# Substitutions at a nanobody interface with a UPF0102 protein

The target was UPF0102 protein UX39_C0002G0045 from Candidatus Magasanikbacteria.

Target sequence: MAQGGNTKLTLGRWGEEQAAHYIRGLGFNVLERNFFARVGELDIVAQRHGVLNFFEVKTRRNASHGTHESVTAGKRHRFACAVRVYLQRRRVPHDHPCQCGVITVVGFPGGPCAITLWYLSTFDLTWF

Starting nanobody, numbered sequentially along the chain: EVQLVESGGGLVQAGGSLRLSCVASGINIEGDFMAWYRQPPGNERDWVATIYGGSTLYADSVKGRFTVSRDNAKNTLYLQMNSLEPEDTATYYCWDLFNSIWGQGTLVTVSS

Computed backbone of the complex, before any changes:
């Protein structure tokens, strides 16, 4: 947690910055951040090799809960709805190459930082 | 006004080549995530090729035959189409992600 000084960087905002740096190191270009829809939000929209990638970022101070166990059906539904809204607003046809994933950031400013990326299957997105 | 205008379509014999242009006005397309799509008669639009910076990706059906490129000075996206086949007959559209816009399309007809 960034407790010093006048900067009010939340753990979540810090985690999103770390996630963005991490995927840039993997060769992604960040196209858009913090896309909001009434039903949910997308934390990062990126591309690599022409494929659109949609990421939700989950930040935790420590690894006590496991990385992907916190994704519930409801959270997954809201994320997928936000992706669908994004595709509609940007007028992206369904057959454009796309991937969705979750980036888990474990750590805090000035401390350890462990990052993992998990891709969701196409099946997880088609059930709406 | 903001628009994308495709041109360069026409009738060509199988094995031939065409270069399509997509000229942008009212926006700067430098560095934008952009793609070409095509709509065969009576069918849905199919993704053809994508460009972002130095990255490109192609549909399997056109890989090795089509090349997408961008001339930032002319604010123009190109699709070079070589070794054309009758199955490439379609209306070709360009699309820009950041501005959420499509062009009006240019018809390509490949005769056998």
């Amino acid at each position: 947690m960034a407790q010093g000084g006048n900067t009010k960087l939340t753990l979540g905002r810090w985690g999103e910055e770390q996630a963005a740096h991490y995927i840039r190191g993997l060769g992604f270009n960040v196209l858009e951040r913090n896309f909001f829809a009434r039903v949910g939000e997308l934390d990062i929209v990126a591309q690599r090799h022409g494929v659109l990638n949609f990421f939700e970022v989950k930040t935790r101070r420590n690894a006590s809960h496991g990385t992907h166990e916190s994704v519930t059906a409801g959270k997954r539904h809201r994320f997928a709805c936000a992706v669908r809204v994004y595709l509609q607003r940007r007028r992206v046809p369904h057959d454009h190459p796309c991937q969705c994933g979750v980036i888990t950031v474990v750590g805090f400013p000035g401390g350890p930082c462990a990052i993992t990326l998990w891709y969701l299957s196409t099946f997880d997105l088609t059930w709406f | 006004e903001v628009q994308l205008v495709e041109s360069g379509g026409g009738l060509v014999q199988a094995g031939g080549s065409l270069r399509l242009s997509c000229v942008a006005s009212g926006i700067n397309i430098e560095g934008d995530f952009m793609a070409w799509y095509r709509q065969p008669p009576g069918n849905e639009r199919d993704w053809v090729a994508t460009i972002y910076g130095g990255s490109t990706l192609y549909a399997d059906s056109v890989k090795g035959r089509f090349t997408v490129s961008r001339d930032n000075a002319k604010n123009t996206l190109y699709l070079q189409m070589n070794s054309l086949e009758p199955e490439d007959t379609a209306t070709y559209y360009c699309w820009d992600l950041f501005n959420s816009i499509w062009g009006q399309g240019t018809l390509v007809t490949v005769s056998s």

All structures and binding outcomes described here were computed, not measured.

## The CDR loops and the target's strands and helix

In the first step, the binder was given Tyr52→Trp/Ser55→Leu/Leu57→Val/Phe98→Val and was predicted to bind far worse than the starting design, which served as the baseline. In CDR2, Tyr52 had rested on target Asn29, Leu31 and Gln47, Leu57 had lain against His49, Gly50 and Pro97, and Ser55 had only grazed the target. Phe98, in CDR3, had covered target Leu31. The variant could not be placed reliably, so its contacts were unknown, although both aromatic replacements may have spoiled the fit around Leu31.

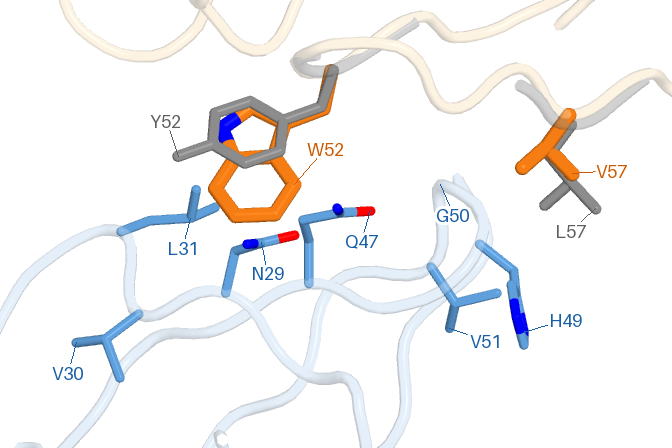
Tyr52→Trp and Leu57→Val overlaid on the baseline pose near target Asn29, Leu31, Gln47, His49 and Gly50, with old side chains gray, new ones orange and target residues blue. Each close-up shows one of several predicted models, with close polar atoms joined by dashes; the text follows the consensus of the predictions, so the two can differ.

The Leu57→Ser/Ser100→Glu variant probably bound much less strongly than the baseline. Ser100, in CDR3, had hydrogen-bonded to target Arg90 and the backbone of Arg89, at the end of a helix. Glutamate might seem a natural partner for arginines, but it is much longer than serine and may not have fitted. With no dependable model of the complex, its effect could not be separated from the change at binder position 57.

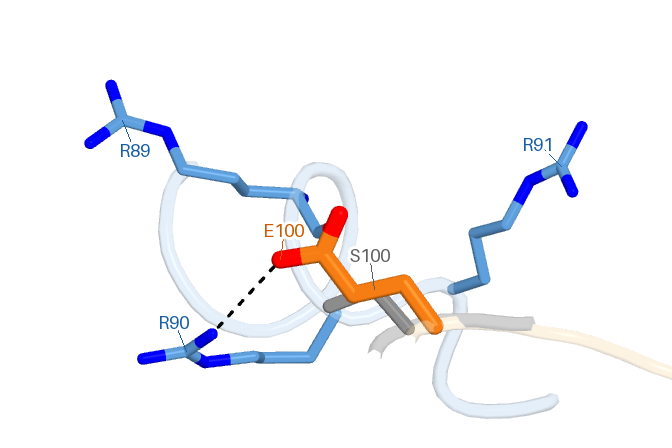
Ser100→Glu beside target Arg89, Arg90 and Arg91.

Compared with the baseline, Ala35→Gln/Trp95→Glu was judged far worse in predicted binding. Trp95, in CDR3, had packed against target Val92 and hydrogen-bonded to the backbone of Arg90 and Arg91. Glutamate has neither the broad ring nor the NH donor that backbone carbonyls need. Glutamine also added bulk in CDR1, where Ala35 had just reached target His96. Both explanations were inferences, since the variant's position remained uncertain.

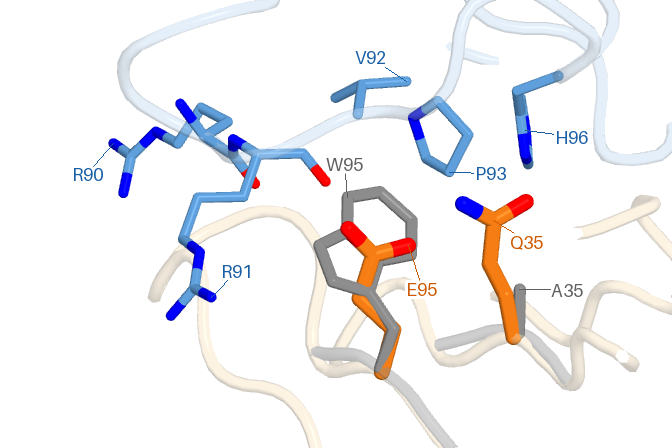
Trp95→Glu and Ala35→Gln overlaid on the baseline pose near target Arg90, Arg91, Val92 and His96.

Phe33→Leu/Leu57→His/Leu97→Ile/Ser100→Val was classed as strongly affinity-reducing in the predictions. Phe33, in CDR1, had sat among target Gln47, Gly50, Leu52 and His96, while Leu97, in CDR3, had leaned on Tyr86 and Arg90 of the target helix. Their replacements stayed hydrophobic but changed shape, and valine brought a branched side chain to binder position 100. No credible binding mode emerged to show which substitution mattered.

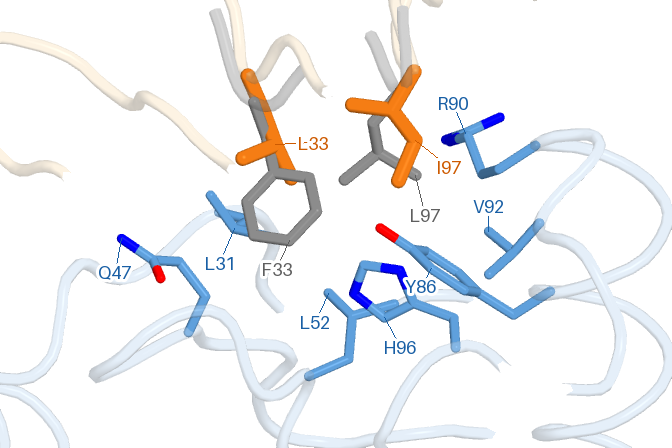
Phe33→Leu and Leu97→Ile with target Leu31, Gln47, Leu52, Tyr86, Arg90 and His96.

When Tyr52→Asn/Ser100→Asp was introduced into the baseline, predicted binding declined sharply. Asparagine offered much less surface than the tyrosine ring that had spanned target Asn29, Leu31 and Gln47. Aspartate, though shorter than glutamate, still put a larger, charged group in the serine's place. Either change could have contributed, and the geometry of the complex was unresolved.

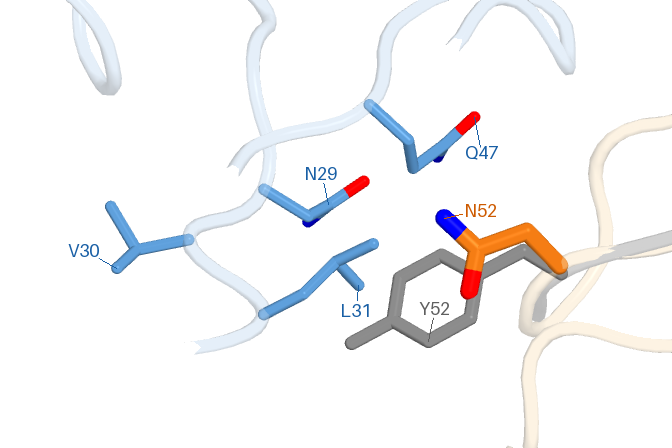
Tyr52→Asn overlaid on the baseline pose near target Asn29, Val30, Leu31 and Gln47.

## The surface around target Gly50 and the flanking contacts

Following Phe33→Thr/Thr50→Asp, computed affinity fell far below the baseline. Binder Phe33 and Thr50, the latter in CDR2, had both touched target Gly50 and His96. The variant lacked a trustworthy pose, but the pair plausibly removed aromatic packing while placing a charge where shedding water would be costly.

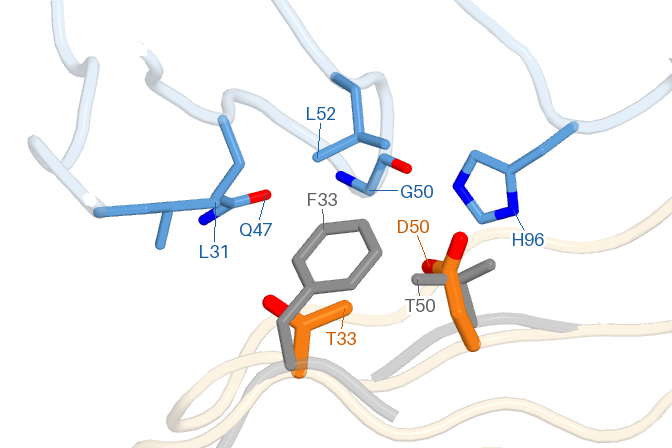
Phe33→Thr and Thr50→Asp overlaid on the baseline pose near target Gln47, Gly50, Leu52 and His96.

Given Thr50→Ser/Tyr52→Ser, the binder was expected to bind worse, although the decline was milder than in the preceding steps. Both positions kept a hydroxyl but lost carbon surface: a methyl near target Gly50 and His96, and an entire ring over Leu31. The placement was again uncertain, but the result suggested that hydroxyls alone could not replace that packing.

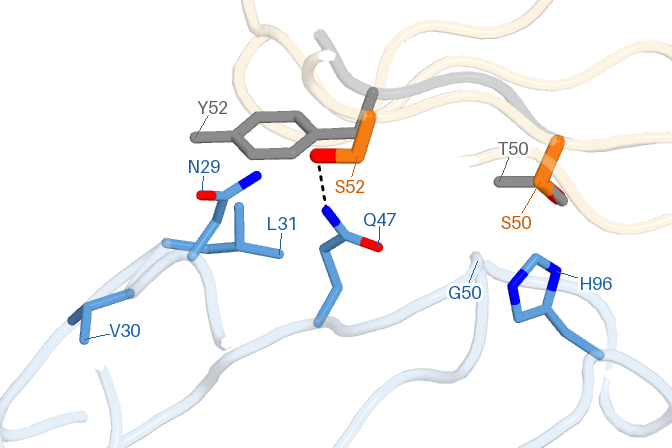
Tyr52→Ser and Thr50→Ser with target Asn29, Leu31, Gln47, Gly50 and His96.

The Ser55→Asp/Ser100→Ile variant likely bound far more weakly than the baseline. Ser55 had sat at the fringe of target Gln47, His49 and Gly50, whereas Ser100 had been in close contact with Arg90. Isoleucine may have crowded the end of the target helix. Without a settled structure, the step revealed little about aspartate at binder position 55.

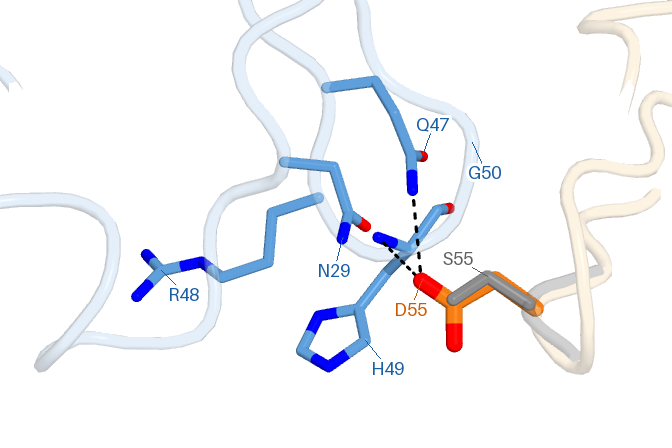
Ser55→Asp near target Gln47, Arg48, His49 and Gly50.

Ala35→Gly/Thr50→Gln was assessed against the baseline, and its predicted binding was much poorer. Glycine removed a methyl near target His96 and may have loosened the binder's backbone. Glutamine was possibly too long for the space threonine had occupied against target Gly50 and His96. The modelling gave no clear arrangement in which to check either idea.

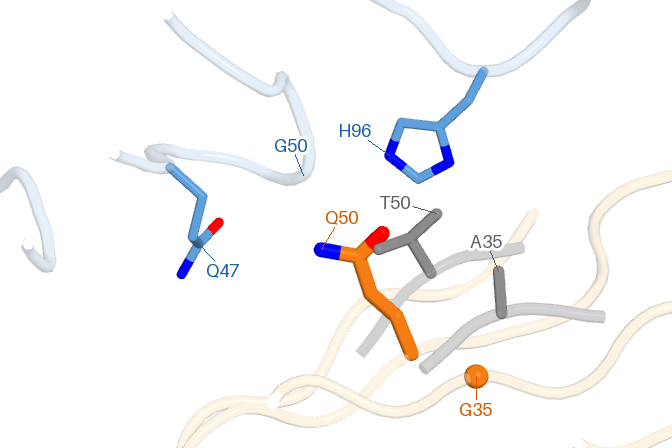
Thr50→Gln and Ala35→Gly near target Gln47, Gly50 and His96.

For Phe98→Tyr/Ser100→Asp, the computed effect was a large loss of affinity, and no firm pose was obtained. Phe98 had contacted target Leu31 and used its own backbone to hydrogen-bond to Arg90, both of which tyrosine could in principle preserve. Suspicion therefore fell on Ser100→Asp, which had appeared in an earlier unfavorable variant, though the added tyrosine hydroxyl could not be excluded.

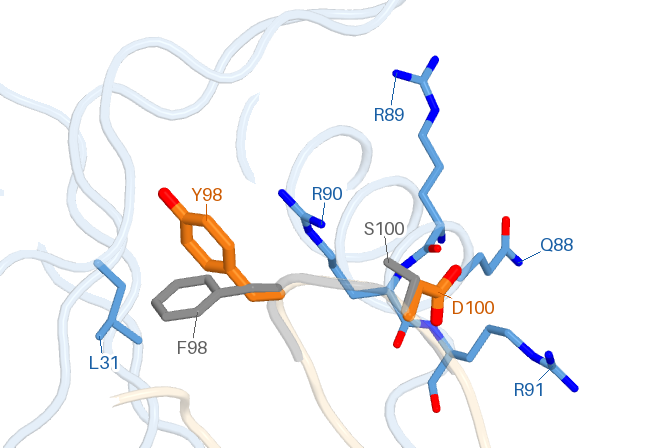
Ser100→Asp and Phe98→Tyr overlaid on the baseline pose near target Leu31, Arg89, Arg90 and Arg91.

With Tyr52→His/Ser55→Ala in the baseline, modelled binding declined, though not as steeply as for most earlier variants. Histidine kept a ring for the target's Asn29, Leu31 and Gln47 patch, but a smaller and more polar one. Since Ser55 had made little contact, the ring change was the likelier cause. The new contacts could not be determined.

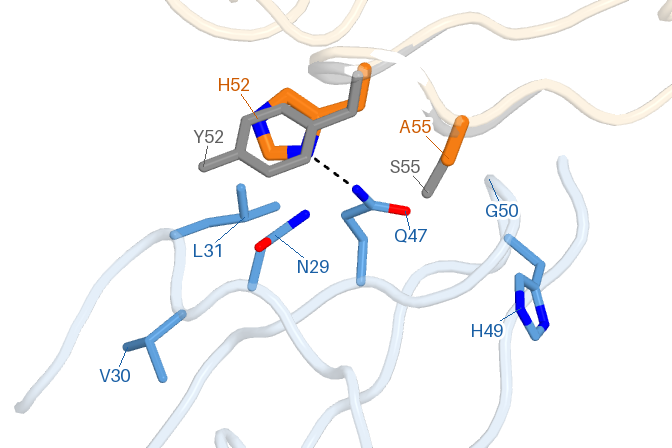
Tyr52→His and Ser55→Ala with target Asn29, Leu31, Gln47, His49 and Gly50.

## Contacts with target His96 and the end of the helix

After Ala35→Leu/Ser100→Asp, predicted affinity dropped steeply and the complex was poorly defined. Leucine may have overfilled the alanine's space near target His96. Aspartate at binder position 100 had now accompanied large losses with several different partners, suggesting that the nearby target arginines did not make this a good site for an acid.

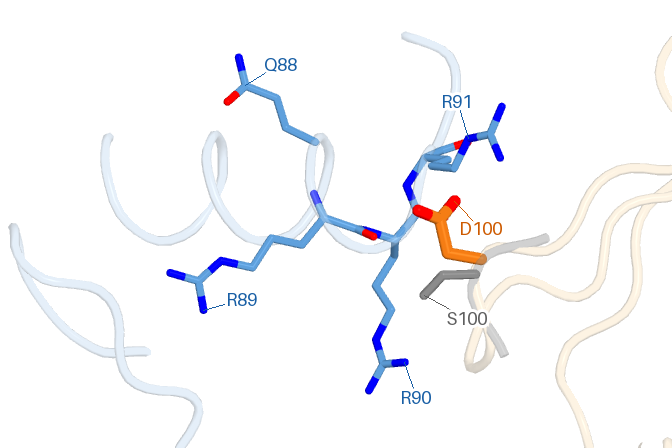
Ser100→Asp overlaid on the baseline pose near target Gln88, Arg89, Arg90 and Arg91.

A binder carrying Phe33→Ile/Leu57→Asn was predicted to bind much worse. Like leucine and threonine before it, isoleucine may have been unable to reproduce a flat ring's fit among target Gln47, Gly50, Leu52 and His96. Asparagine also put a polar group near target Pro97, and the lack of a reliable structure left the cause open.

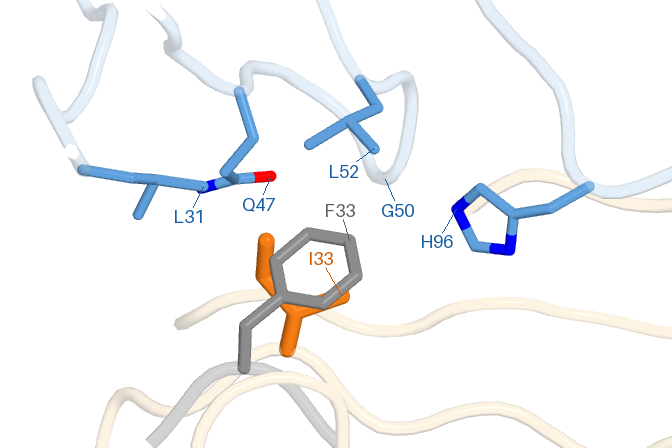
Phe33→Ile with target Leu31, Gln47, Gly50, Leu52 and His96.

The Asn28→Asp/Phe33→Tyr variant probably bound much more strongly, and it became the new baseline. Tyr33 retained the ring's packing against target Gln47, Gly50, Leu52 and His96, and added hydrogen bonds to His96 and the backbone of Gly50. Binder Trp95 also gained contact with target His96. Position 28, in CDR1, made no persistent target contact before or after. The contacts thus pointed to the tyrosine hydroxyl, which found polar partners without sacrificing the ring, although the substitutions were not tested separately.

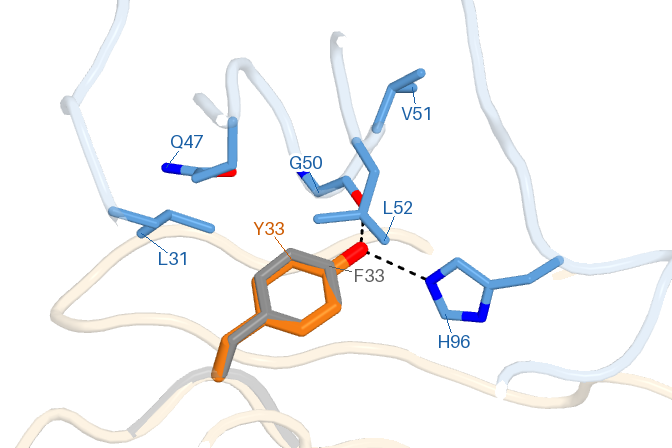
Phe33→Tyr with target Gln47, Gly50, Leu52 and His96.

Against this baseline, Leu57→Gly/Ser100→Ala was judged better in predicted binding, and both substitutions were carried forward. Gly57 gave up the leucine's packing on target Gly50 and Pro97 and only brushed His49 and Gly50. Ala100 lost the serine's hydrogen bonds but lay against target Arg90 and Arg91. Elsewhere, binder Tyr37 gained packing with target His96, Trp95 with Arg91, and Ser55 formed a hydrogen bond to Gln47. The smaller residues may have let the surfaces settle together. Evidently neither the leucine nor the serine hydroxyl was essential, so size better explained the earlier results at position 100.

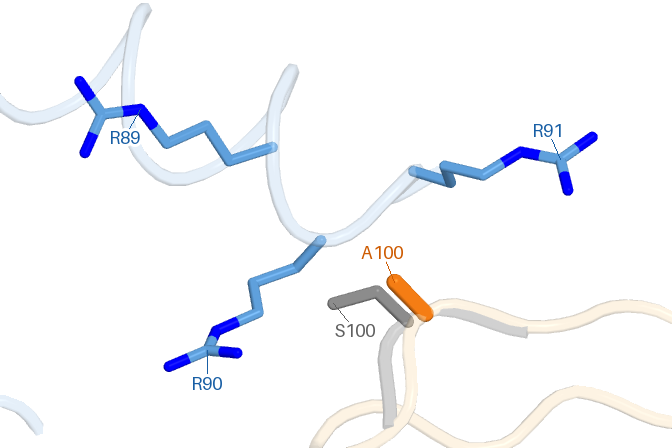
Ser100→Ala beside target Arg89, Arg90 and Arg91.

## The target's His49 loop and the CDR3 contacts

Gly31→Asn/Asp32→Gln/Gly54→Thr/Ser55→Asp was predicted to be affinity-enhancing, and this variant became the baseline. Where Ser55 had hydrogen-bonded to target Gln47, Asp55 kept that interaction, packed against His49 and hydrogen-bonded to both its side chain and its backbone. A carboxylate suits such a cluster of donors. Binder positions 31, 32 and 54 had no lasting target contact in either form, though they may have influenced loop shape. The earlier loss with Ser55→Asp thus probably reflected the accompanying Ser100→Ile or the different background.

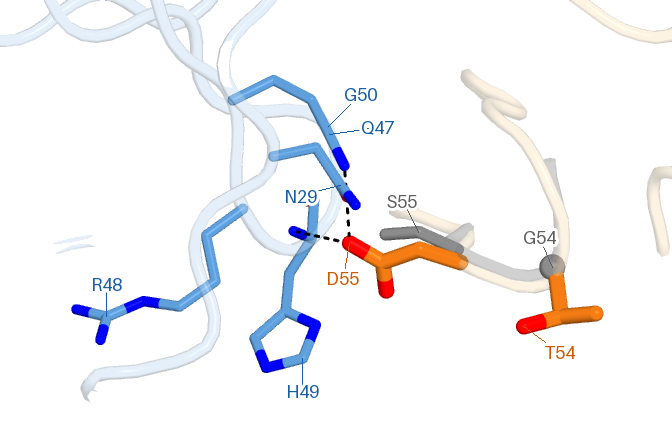
Ser55→Asp and Gly54→Thr near target Asn29, Gln47, His49 and Gly50.

When Asp55→Leu/Trp95→Asp/Leu97→Gln/Phe98→Lys was introduced, predicted binding fell far below the baseline, and the variant was not retained. Leucine could not supply the aspartate's hydrogen bonds to target Gln47 and His49. In CDR3, polar or charged residues replaced the side chains that had covered target Val92, His96, Tyr86 and Leu31, and the tryptophan's donor to the Arg90 backbone was removed. No convincing complex was obtained, and the loss could not be assigned to any single substitution.

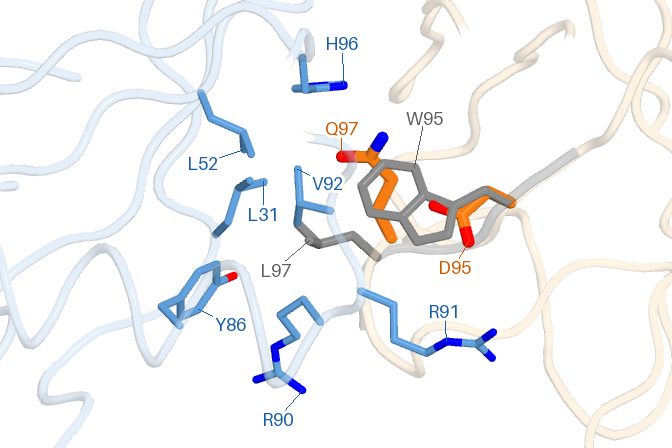
Leu97→Gln and Trp95→Asp overlaid on the baseline pose near target Tyr86, Arg90, Val92 and His96.

## The interface as a whole

The best design carried Asn28→Asp/Gly31→Asn/Asp32→Gln/Phe33→Tyr/Gly54→Thr/Ser55→Asp/Leu57→Gly/Ser100→Ala. It was predicted to bind far better than the starting nanobody, and its interface was modelled with confidence.

Final sequence: EVQLVESGGGLVQAGGSLRLSCVASGIDIENQYMAWYRQPPGNERDWVATIYGTDTGYADSVKGRFTVSRDNAKNTLYLQMNSLEPEDTATYYCWDLFNAIWGQGTLVTVSS

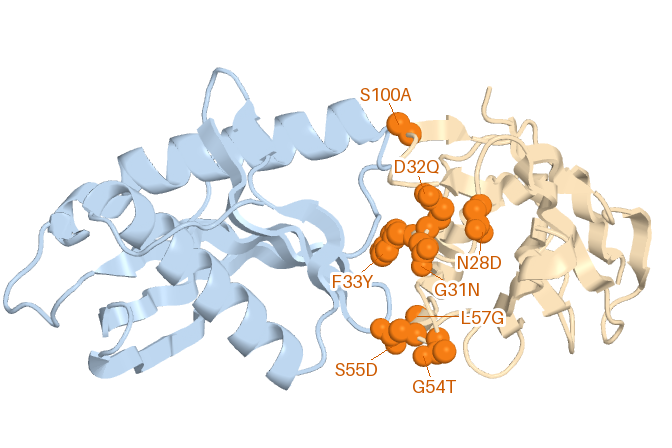
The final complex, with the target pale blue, the binder pale orange and the side chains that differ from the start as orange spheres.

The predictions favored aromatic and hydrophobic packing reinforced by well-placed hydrogen bonds. Binder Tyr33 combined the two, with its ring among target Leu31, Gln47, Leu52 and His96 and hydrogen bonds to His96 and the Gly50 backbone. Tyr52 and Phe98 covered target Leu31, Leu97 met Tyr86 and Arg90, and Trp95 packed on Val92 and His96 while bonding to the Arg90 backbone. Framework Tyr37, Trp47 and Trp102, never varied, held the target loop from Arg91 to Pro97.

Around these contacts, the favored binder residues were a short hydrogen-bond acceptor, aspartate, at position 55 facing target Gln47 and His49, and compact side chains at 35, 50, 57 and 100: alanine, threonine, glycine and alanine. Because substitutions were always combined, these preferences remain inferences. The predictions argued against removing the ring at binder position 33, replacing Tyr52, making the CDR3 packing residues polar, or putting acidic or branched side chains at position 100, despite the target arginines beside it.